Nanobody design review: a GNAT family N-acetyltransferase from Rheinheimera

The starting design was a nanobody modelled against a GNAT family N-acetyltransferase from Rheinheimera, sitting with its CDR3 across a surface of helices, strands and loops. The structures here were computed, and every binding effect is a prediction drawn from them, not a measurement.

Target sequence: MTILVFASKFNFKTTRLQIQPLCPDDKALYIKLYTDERVMRFIMPALTEEQAEISFQNALKLNANLNTDRLFLTVRLLEELKPSALCCISHLDRKNGIAEIGNIVLPEAHGKQIAQDATKALIEQIQQMLAISHFVMDINKNNLAAIRGAKLLGFAQESESSNQYHKHL

Starting nanobody: EVQLQASGGGLVQAGGSLRLSCAASRSLNANNVNGWYRQAPGKQRELVASINRDGSTKYPDSVKGRFAISRDNAENTVYLQMNSLKPEDTAVYYCNTWNLFLAEFWGQGTQVTVSS

Structure prediction before any mutation:
Amino acid sequence: MTILVFASKFNFKTTRLQIQPLCPDDKALYIKLYTDERVMRFIMPALTEEQAEISFQNALKLNANLNTDRLFLTVRLLEELKPSALCCISHLDRKNGIAEIGNIVLPEAHGKQIAQDATKALIEQIQQMLAISHFVMDINKNNLAAIRGAKLLGFAQESESSNQYHKHL
Amino acid sequence: EVQLQASGGGLVQAGGSLRLSCAASRSLNANNVNGWYRQAPGKQRELVASINRDGSTKYPDSVKGRFAISRDNAENTVYLQMNSLKPEDTAVYYCNTWNLFLAEFWGQGTQVTVSS
Repeated sequence: MTILVFASKFNFKTTRLQIQPLCPDDKALYIKLYTDERVMRFIMPALTEEQAEISFQNALKLNANLNTDRLFLTVRLLEELKPSALCCISHLDRKNGIAEIGNIVLPEAHGKQIAQDATKALIEQIQQMLAISHFVMDINKNNLAAIRGAKLLGFAQESESSNQYHKHL
Repeated sequence: EVQLQASGGGLVQAGGSLRLSCAASRSLNANNVNGWYRQAPGKQRELVASINRDGSTKYPDSVKGRFAISRDNAENTVYLQMNSLKPEDTAVYYCNTWNLFLAEFWGQGTQVTVSS
């Protein structure tokens, strides 16, 4: 009998995506994402490669915690398992039933609704596994594409000046 | 190279003050959540101060009113001002930075010892 790490329960597919916990073989994808100025534009200055390698190891450690409140998942197109993005739980509030989520997408994967598909699937997975029905995304006000995507998924802005977007199932 | 470096620890008498600094590479302090934590021997690491992206701060009751976190984005440095120090504040103090997508980066700790 083996007690499963929480992250290991997040291995699932959509019609065109494979979503699974970040693993050691995903280093190249992680570094490519976090060192790319286009990717990081609305998040923070891009990391150096050394910083991204450290961040990668810390993300693996977070996923390895038995009941982590933060989760890092890779998103790959099923076709050729082409690496495309990370999908994340940035904060899981089990007590109040709230999950804060987000994603970070390679530039060549933009405009293909990969973030929308991954976010929808992650919401469904979280609801099924934890019975959580309240979801939050924190989106930079200048990231118009991400705001549009969130609204299409049923998120609504908390208030006119807020970066917080909420969805209730 | 060093990503986060906590400094400013030392020996101080009870009732005294100490200011800790957490210097970071420029990219790690921008638009992030910053925190100060402490760990006494045999105890779990505990949060003592945090500052959010918008500048709002949080403190546990054990240090509220005595500790103040601040951030200088121009210097890429986060500070912890510790006043009215007590022997129970003795611990190794650590700083971190994180955000929505960035897993926590931790600095090396700095020892604070408060004598009675």

Numbering runs sequentially along each chain, without an antibody scheme. CDR3 made most of the contacts, while the binder's Gln3, Ser25 and Ser27 hydrogen-bonded to target Gln51, and its Arg53 formed a salt bridge with target Asp138. Each mutant carried one swap in the binder and was compared with the template, the best design up to that point.

Phenylalanine in place of Leu28, in CDR1, was predicted to be very harmful. The leucine had only grazed target Met44, Leu47 and Gln51, and the mutant could not be placed reliably. The larger, rigid ring may have been a poor fit there.

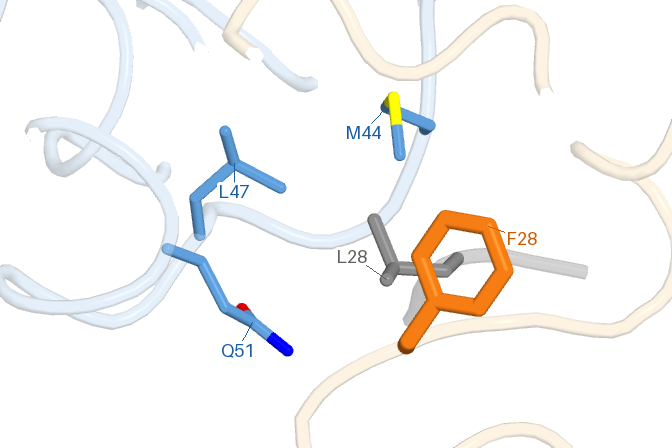
Phenylalanine for Leu28 near target Met44, Leu47 and Gln51, overlaid on the earlier pose, with the old side chain gray, the new one orange and target residues blue. In every panel, a dashed line is a polar contact in that particular model; the text follows the consensus of the predictions, so the two can differ.

With valine in place of Glu104, in CDR3, the predicted effect was strongly negative. The glutamate had paired with target Arg70, rested against Leu62 and hydrogen-bonded through its backbone to Asn58. Valine is uncharged and branches close to the backbone, but with no dependable pose the cause stayed open.

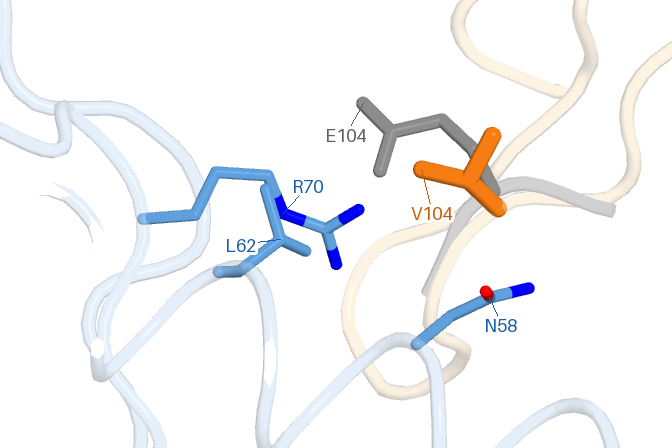
Valine for Glu104, with target Asn58, Leu62 and Arg70.

Leucine in place of Asn31, in CDR1, was expected to give a much weaker binder. The asparagine had merely brushed target Ile43, too little contact to explain why the mutant's pose became uncertain.

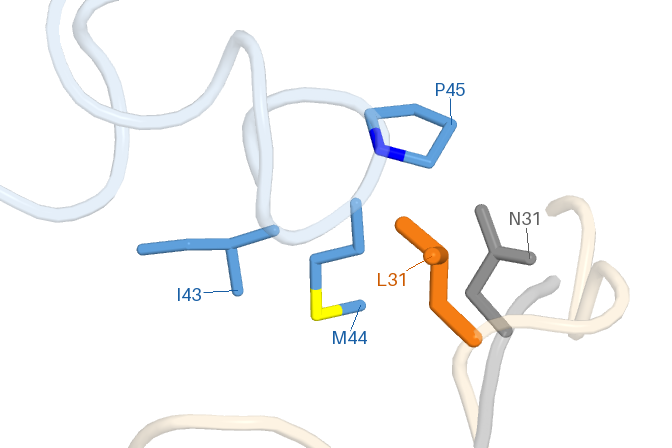
Leucine for Asn31, overlaid on the earlier pose beside target Ile43, Met44 and Pro45.

Tyrosine in place of Leu102, in CDR3, had a large negative predicted effect. The leucine had lain against target Met44, with a backbone hydrogen bond to Arg70. No convincing pose emerged, perhaps because a long ring with a polar tip did not suit this hydrophobic spot.

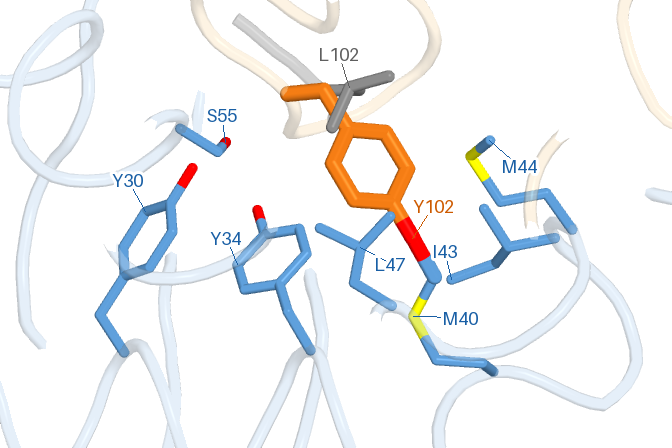
Tyrosine for Leu102, with target residues including Tyr34, Met44 and Leu47.

Proline in place of Ala103, in CDR3, was predicted to be helpful. It kept the alanine's packing against target Asn58, Ala59 and Phe72 and also reached Leu62. The binder's Leu100 gained target Cys88 and Ile101, while its Trp98 left Arg70. The ring probably filled the space better and may have stiffened the loop. This mutant became the template.

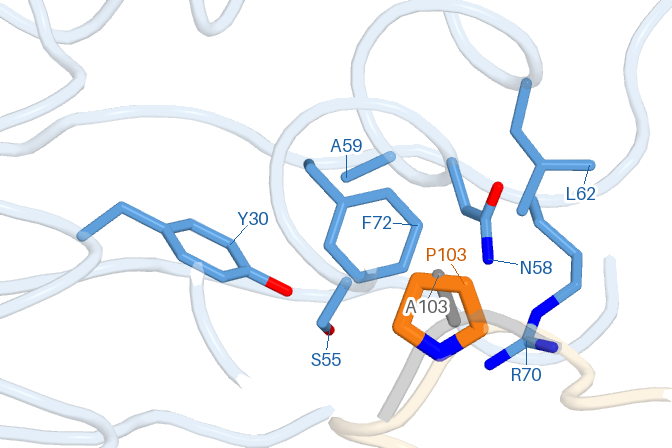
Proline for Ala103, with target residues including Asn58, Ala59, Leu62 and Phe72.

Glutamate in place of Asn99, in CDR3, was expected to make a far weaker binder. The asparagine had met the target through a backbone hydrogen bond to Arg70, and the mutant had no trustworthy pose. The original side chain may have helped shape the loop.

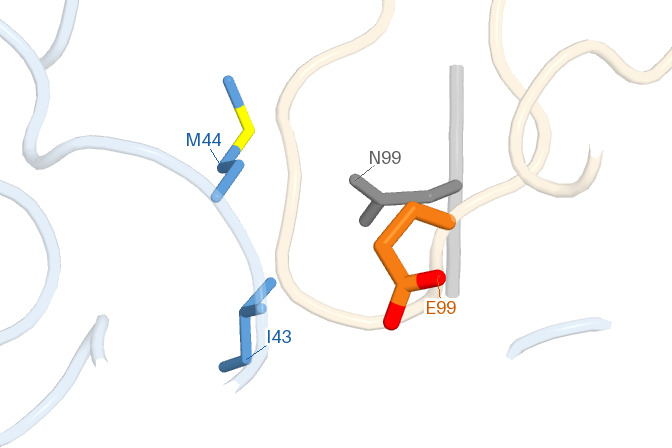
Glutamate for Asn99, with target Ile43 and Met44.

Phenylalanine in place of Leu28, now on the Pro103 template, was predicted to be very harmful. The ring packed against target Met44, which leucine had only skimmed, but the binder's Ser25 and Ser27 lost their hydrogen bonds to Gln51, and its Ala30 lost a contact with target Pro45. The added bulk seemed to displace CDR1.

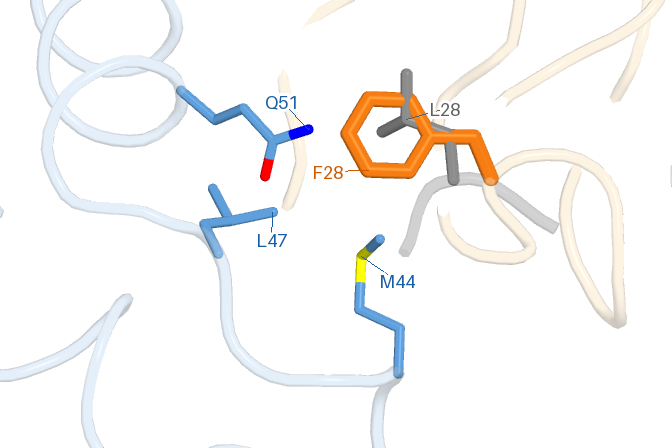
Phenylalanine for Leu28, with target Met44, Leu47 and Gln51.

For glycine in place of Asn32, in CDR1, the predicted effect was sharply negative. A faint touch on target Met44 disappeared. The binder's Ala30 left Pro45, its Leu100 traded Cys88 and Ile101 for Asp138, and its Trp98 returned to Arg70. Glycine's flexibility may have unsettled both loops.

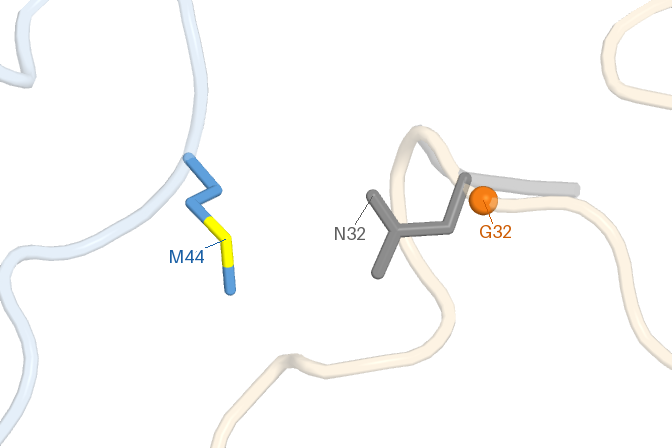
Glycine for Asn32, with target Met44.

Tryptophan in place of Leu100, in CDR3, was expected to produce a much weaker binder. The leucine had nestled against target Cys88, Ile89, Ser90 and Ile101. Tryptophan kept only Ser90 and the backbone bond to Arg70, and the binder's Ala30 lost Pro45. The indole was probably too broad to seat against these strands.

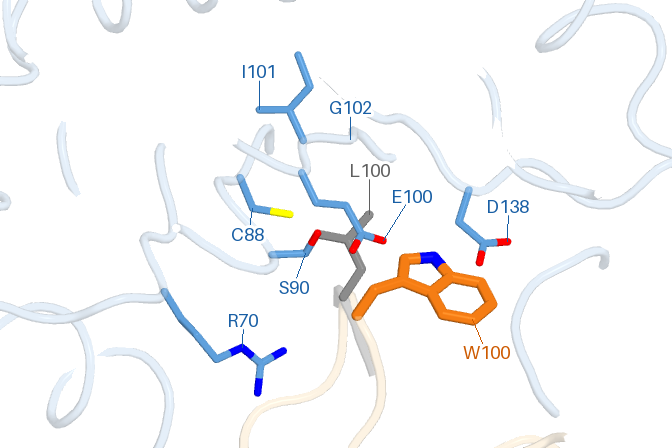
Tryptophan for Leu100, with target residues including Arg70, Cys88, Ser90 and Ile101.

Asparagine in place of Phe101, in CDR3, was predicted to be severely harmful. The phenylalanine had sat among target Tyr34, Ile43, Cys88, Gly102, Asn103 and Ile104, its backbone bonded to Tyr34. The mutant found no reliable pose, presumably because a small amide could not fill that largely hydrophobic pocket.

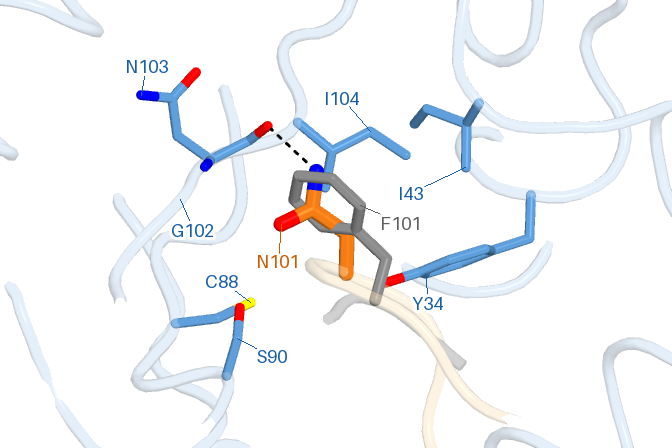
Asparagine for Phe101, with target residues including Tyr34, Ile43, Cys88 and Ile104.

The predicted effect of tyrosine in place of Phe105, in CDR3, was negative. The ring still lay on target Ile54 and Ser55, and tyrosine added hydrogen bonds to the backbone of Gln51 and Ser55. The binder's Trp98 regained Arg70, but its Ala30, Leu100 and Pro103 lost Pro45, Cys88 and Leu62, respectively. Accommodating the hydroxyl may have cost packing elsewhere.

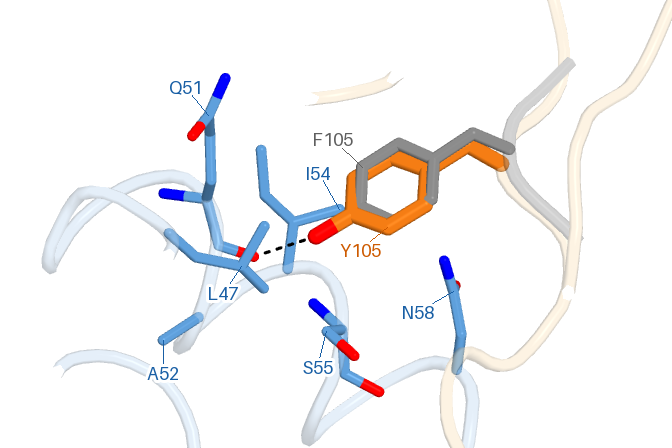
Tyrosine for Phe105, with target residues including Gln51, Ile54 and Ser55.

Aspartate in place of Phe101 was expected to give a far weaker binder. As with asparagine, the pose became uncertain. The pocket around target Tyr34, Ile43 and Ile104 probably needed the ring's nonpolar bulk, and burying a charge there would add a further cost.

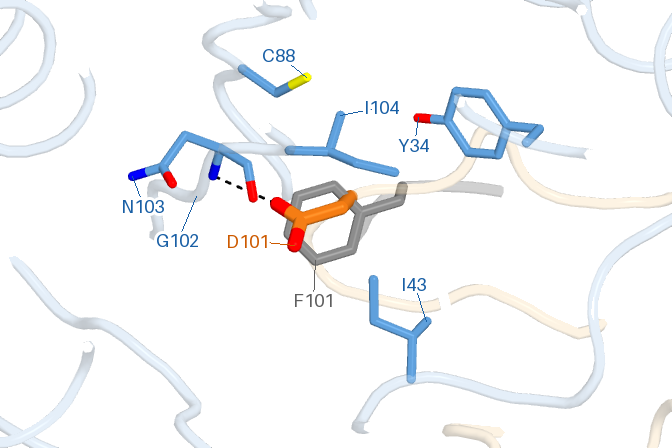
Aspartate for Phe101, with target residues including Tyr34, Ile43 and Ile104.

Asparagine in place of Ala30, in CDR1, was predicted to be harmful. The alanine had rested on target Pro45, whereas asparagine made no lasting contact. The binder's Ser27 lost its bond to Gln51, and its Leu100 exchanged Cys88 and Ile101 for Asp138. A methyl group likely suited the proline ring better than an amide did.

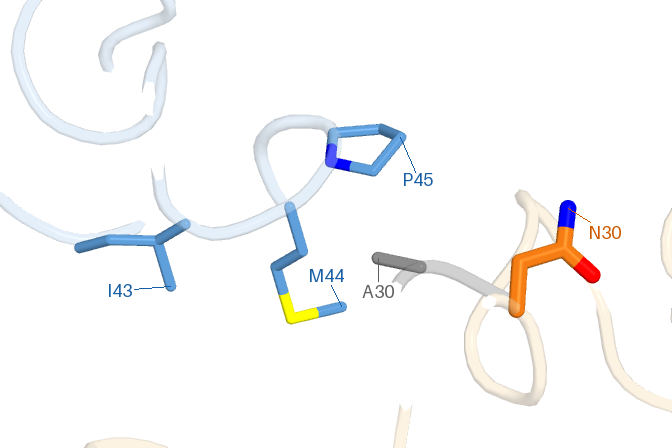
Asparagine for Ala30, with target Ile43, Met44 and Pro45.

Aspartate in place of Ala30 had a strongly negative predicted effect. It too lost target Pro45, and the binder's Ser25 and Ser27 both let go of Gln51. Together, these swaps suggested that a larger polar group was unwelcome here, especially a charged one.

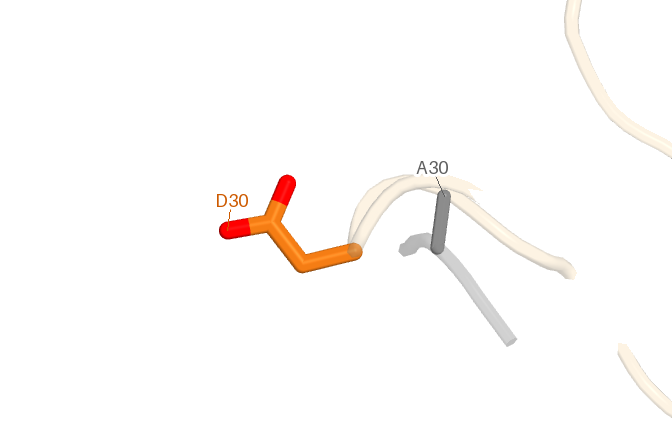
Aspartate for Ala30, with the old binder overlaid on the new pose and no target residue near enough to draw.

Proline in place of Glu104 was expected to give a stronger binder. The backbone hydrogen bond to target Asn58 survived, while the salt bridge with Arg70 went. That bridge was apparently dispensable, so its loss alone was unlikely to explain the valine result on the earlier template. Beside the binder's Pro103, another proline may have held the loop in a favorable shape. This mutant became the template.

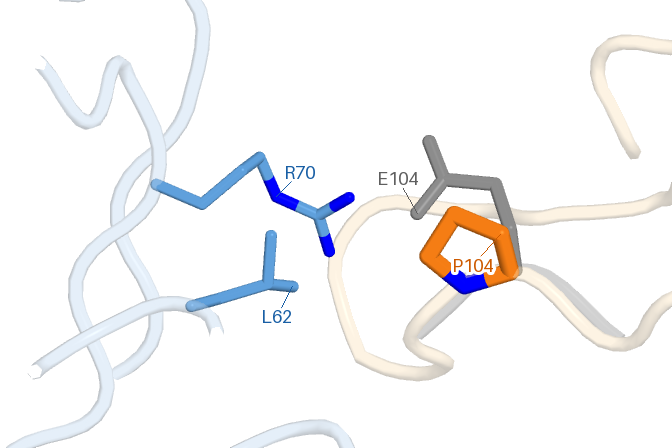
Proline for Glu104, with target Leu62 and Arg70.

Serine in place of Asn99 was predicted to be very harmful. The backbone bond to target Arg70 remained, but the binder's neighboring Leu100 came away from Cys88 and Ile89. Like the glutamate result, this suggested that asparagine helped position the loop.

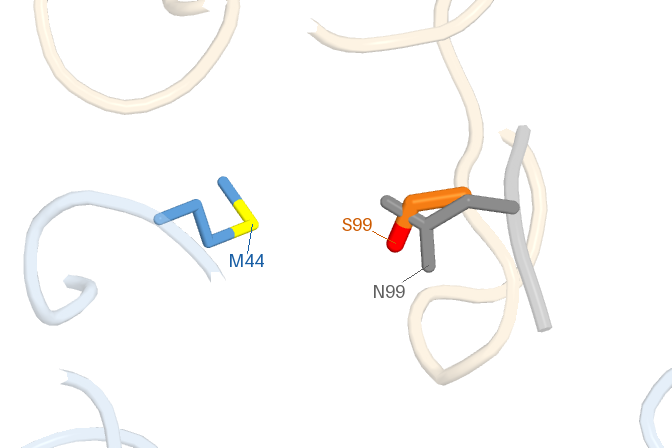
Serine for Asn99, with target Met44.

The best design overall carried proline in place of both Ala103 and Glu104. It was expected to be a much stronger binder than the start, although confidence in its modelled interface was only moderate.

Final nanobody: EVQLQASGGGLVQAGGSLRLSCAASRSLNANNVNGWYRQAPGKQRELVASINRDGSTKYPDSVKGRFAISRDNAENTVYLQMNSLKPEDTAVYYCNTWNLFLPPFWGQGTQVTVSS

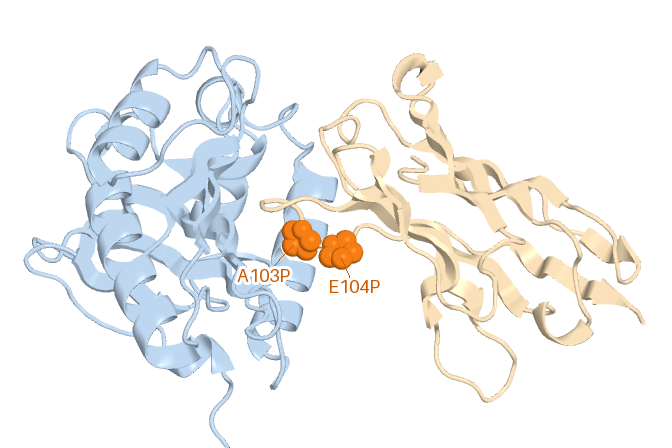
The final complex, with the target pale blue, the binder pale orange and the side chains changed from the start as orange spheres.

The predictions favored an interface carried by the binder's CDR3, with nonpolar side chains of well-matched size. That meant leucine at 100 against the strands around target Cys88, phenylalanine at 101 in the Tyr34 pocket, leucine at 102 on Met44 and Leu47, and phenylalanine at 105 on Ile54 and Ser55. Prolines were preferred at 103 and 104, by the helix bearing target Asn58, and asparagine at 99, whose backbone joined that of Leu100 in bonding to target Arg70. The binder's Arg53, paired with target Glu100 and Asp138, was never varied.

The predictions argued against larger aromatics at binder positions 28, 100 and 102, small polar residues at 101, valine at 104 and a hydroxyl on Phe105. They also favored keeping Leu28, Ala30, Asn31 and Asn32 in CDR1, where even light contact with the target did not make a position safe to change.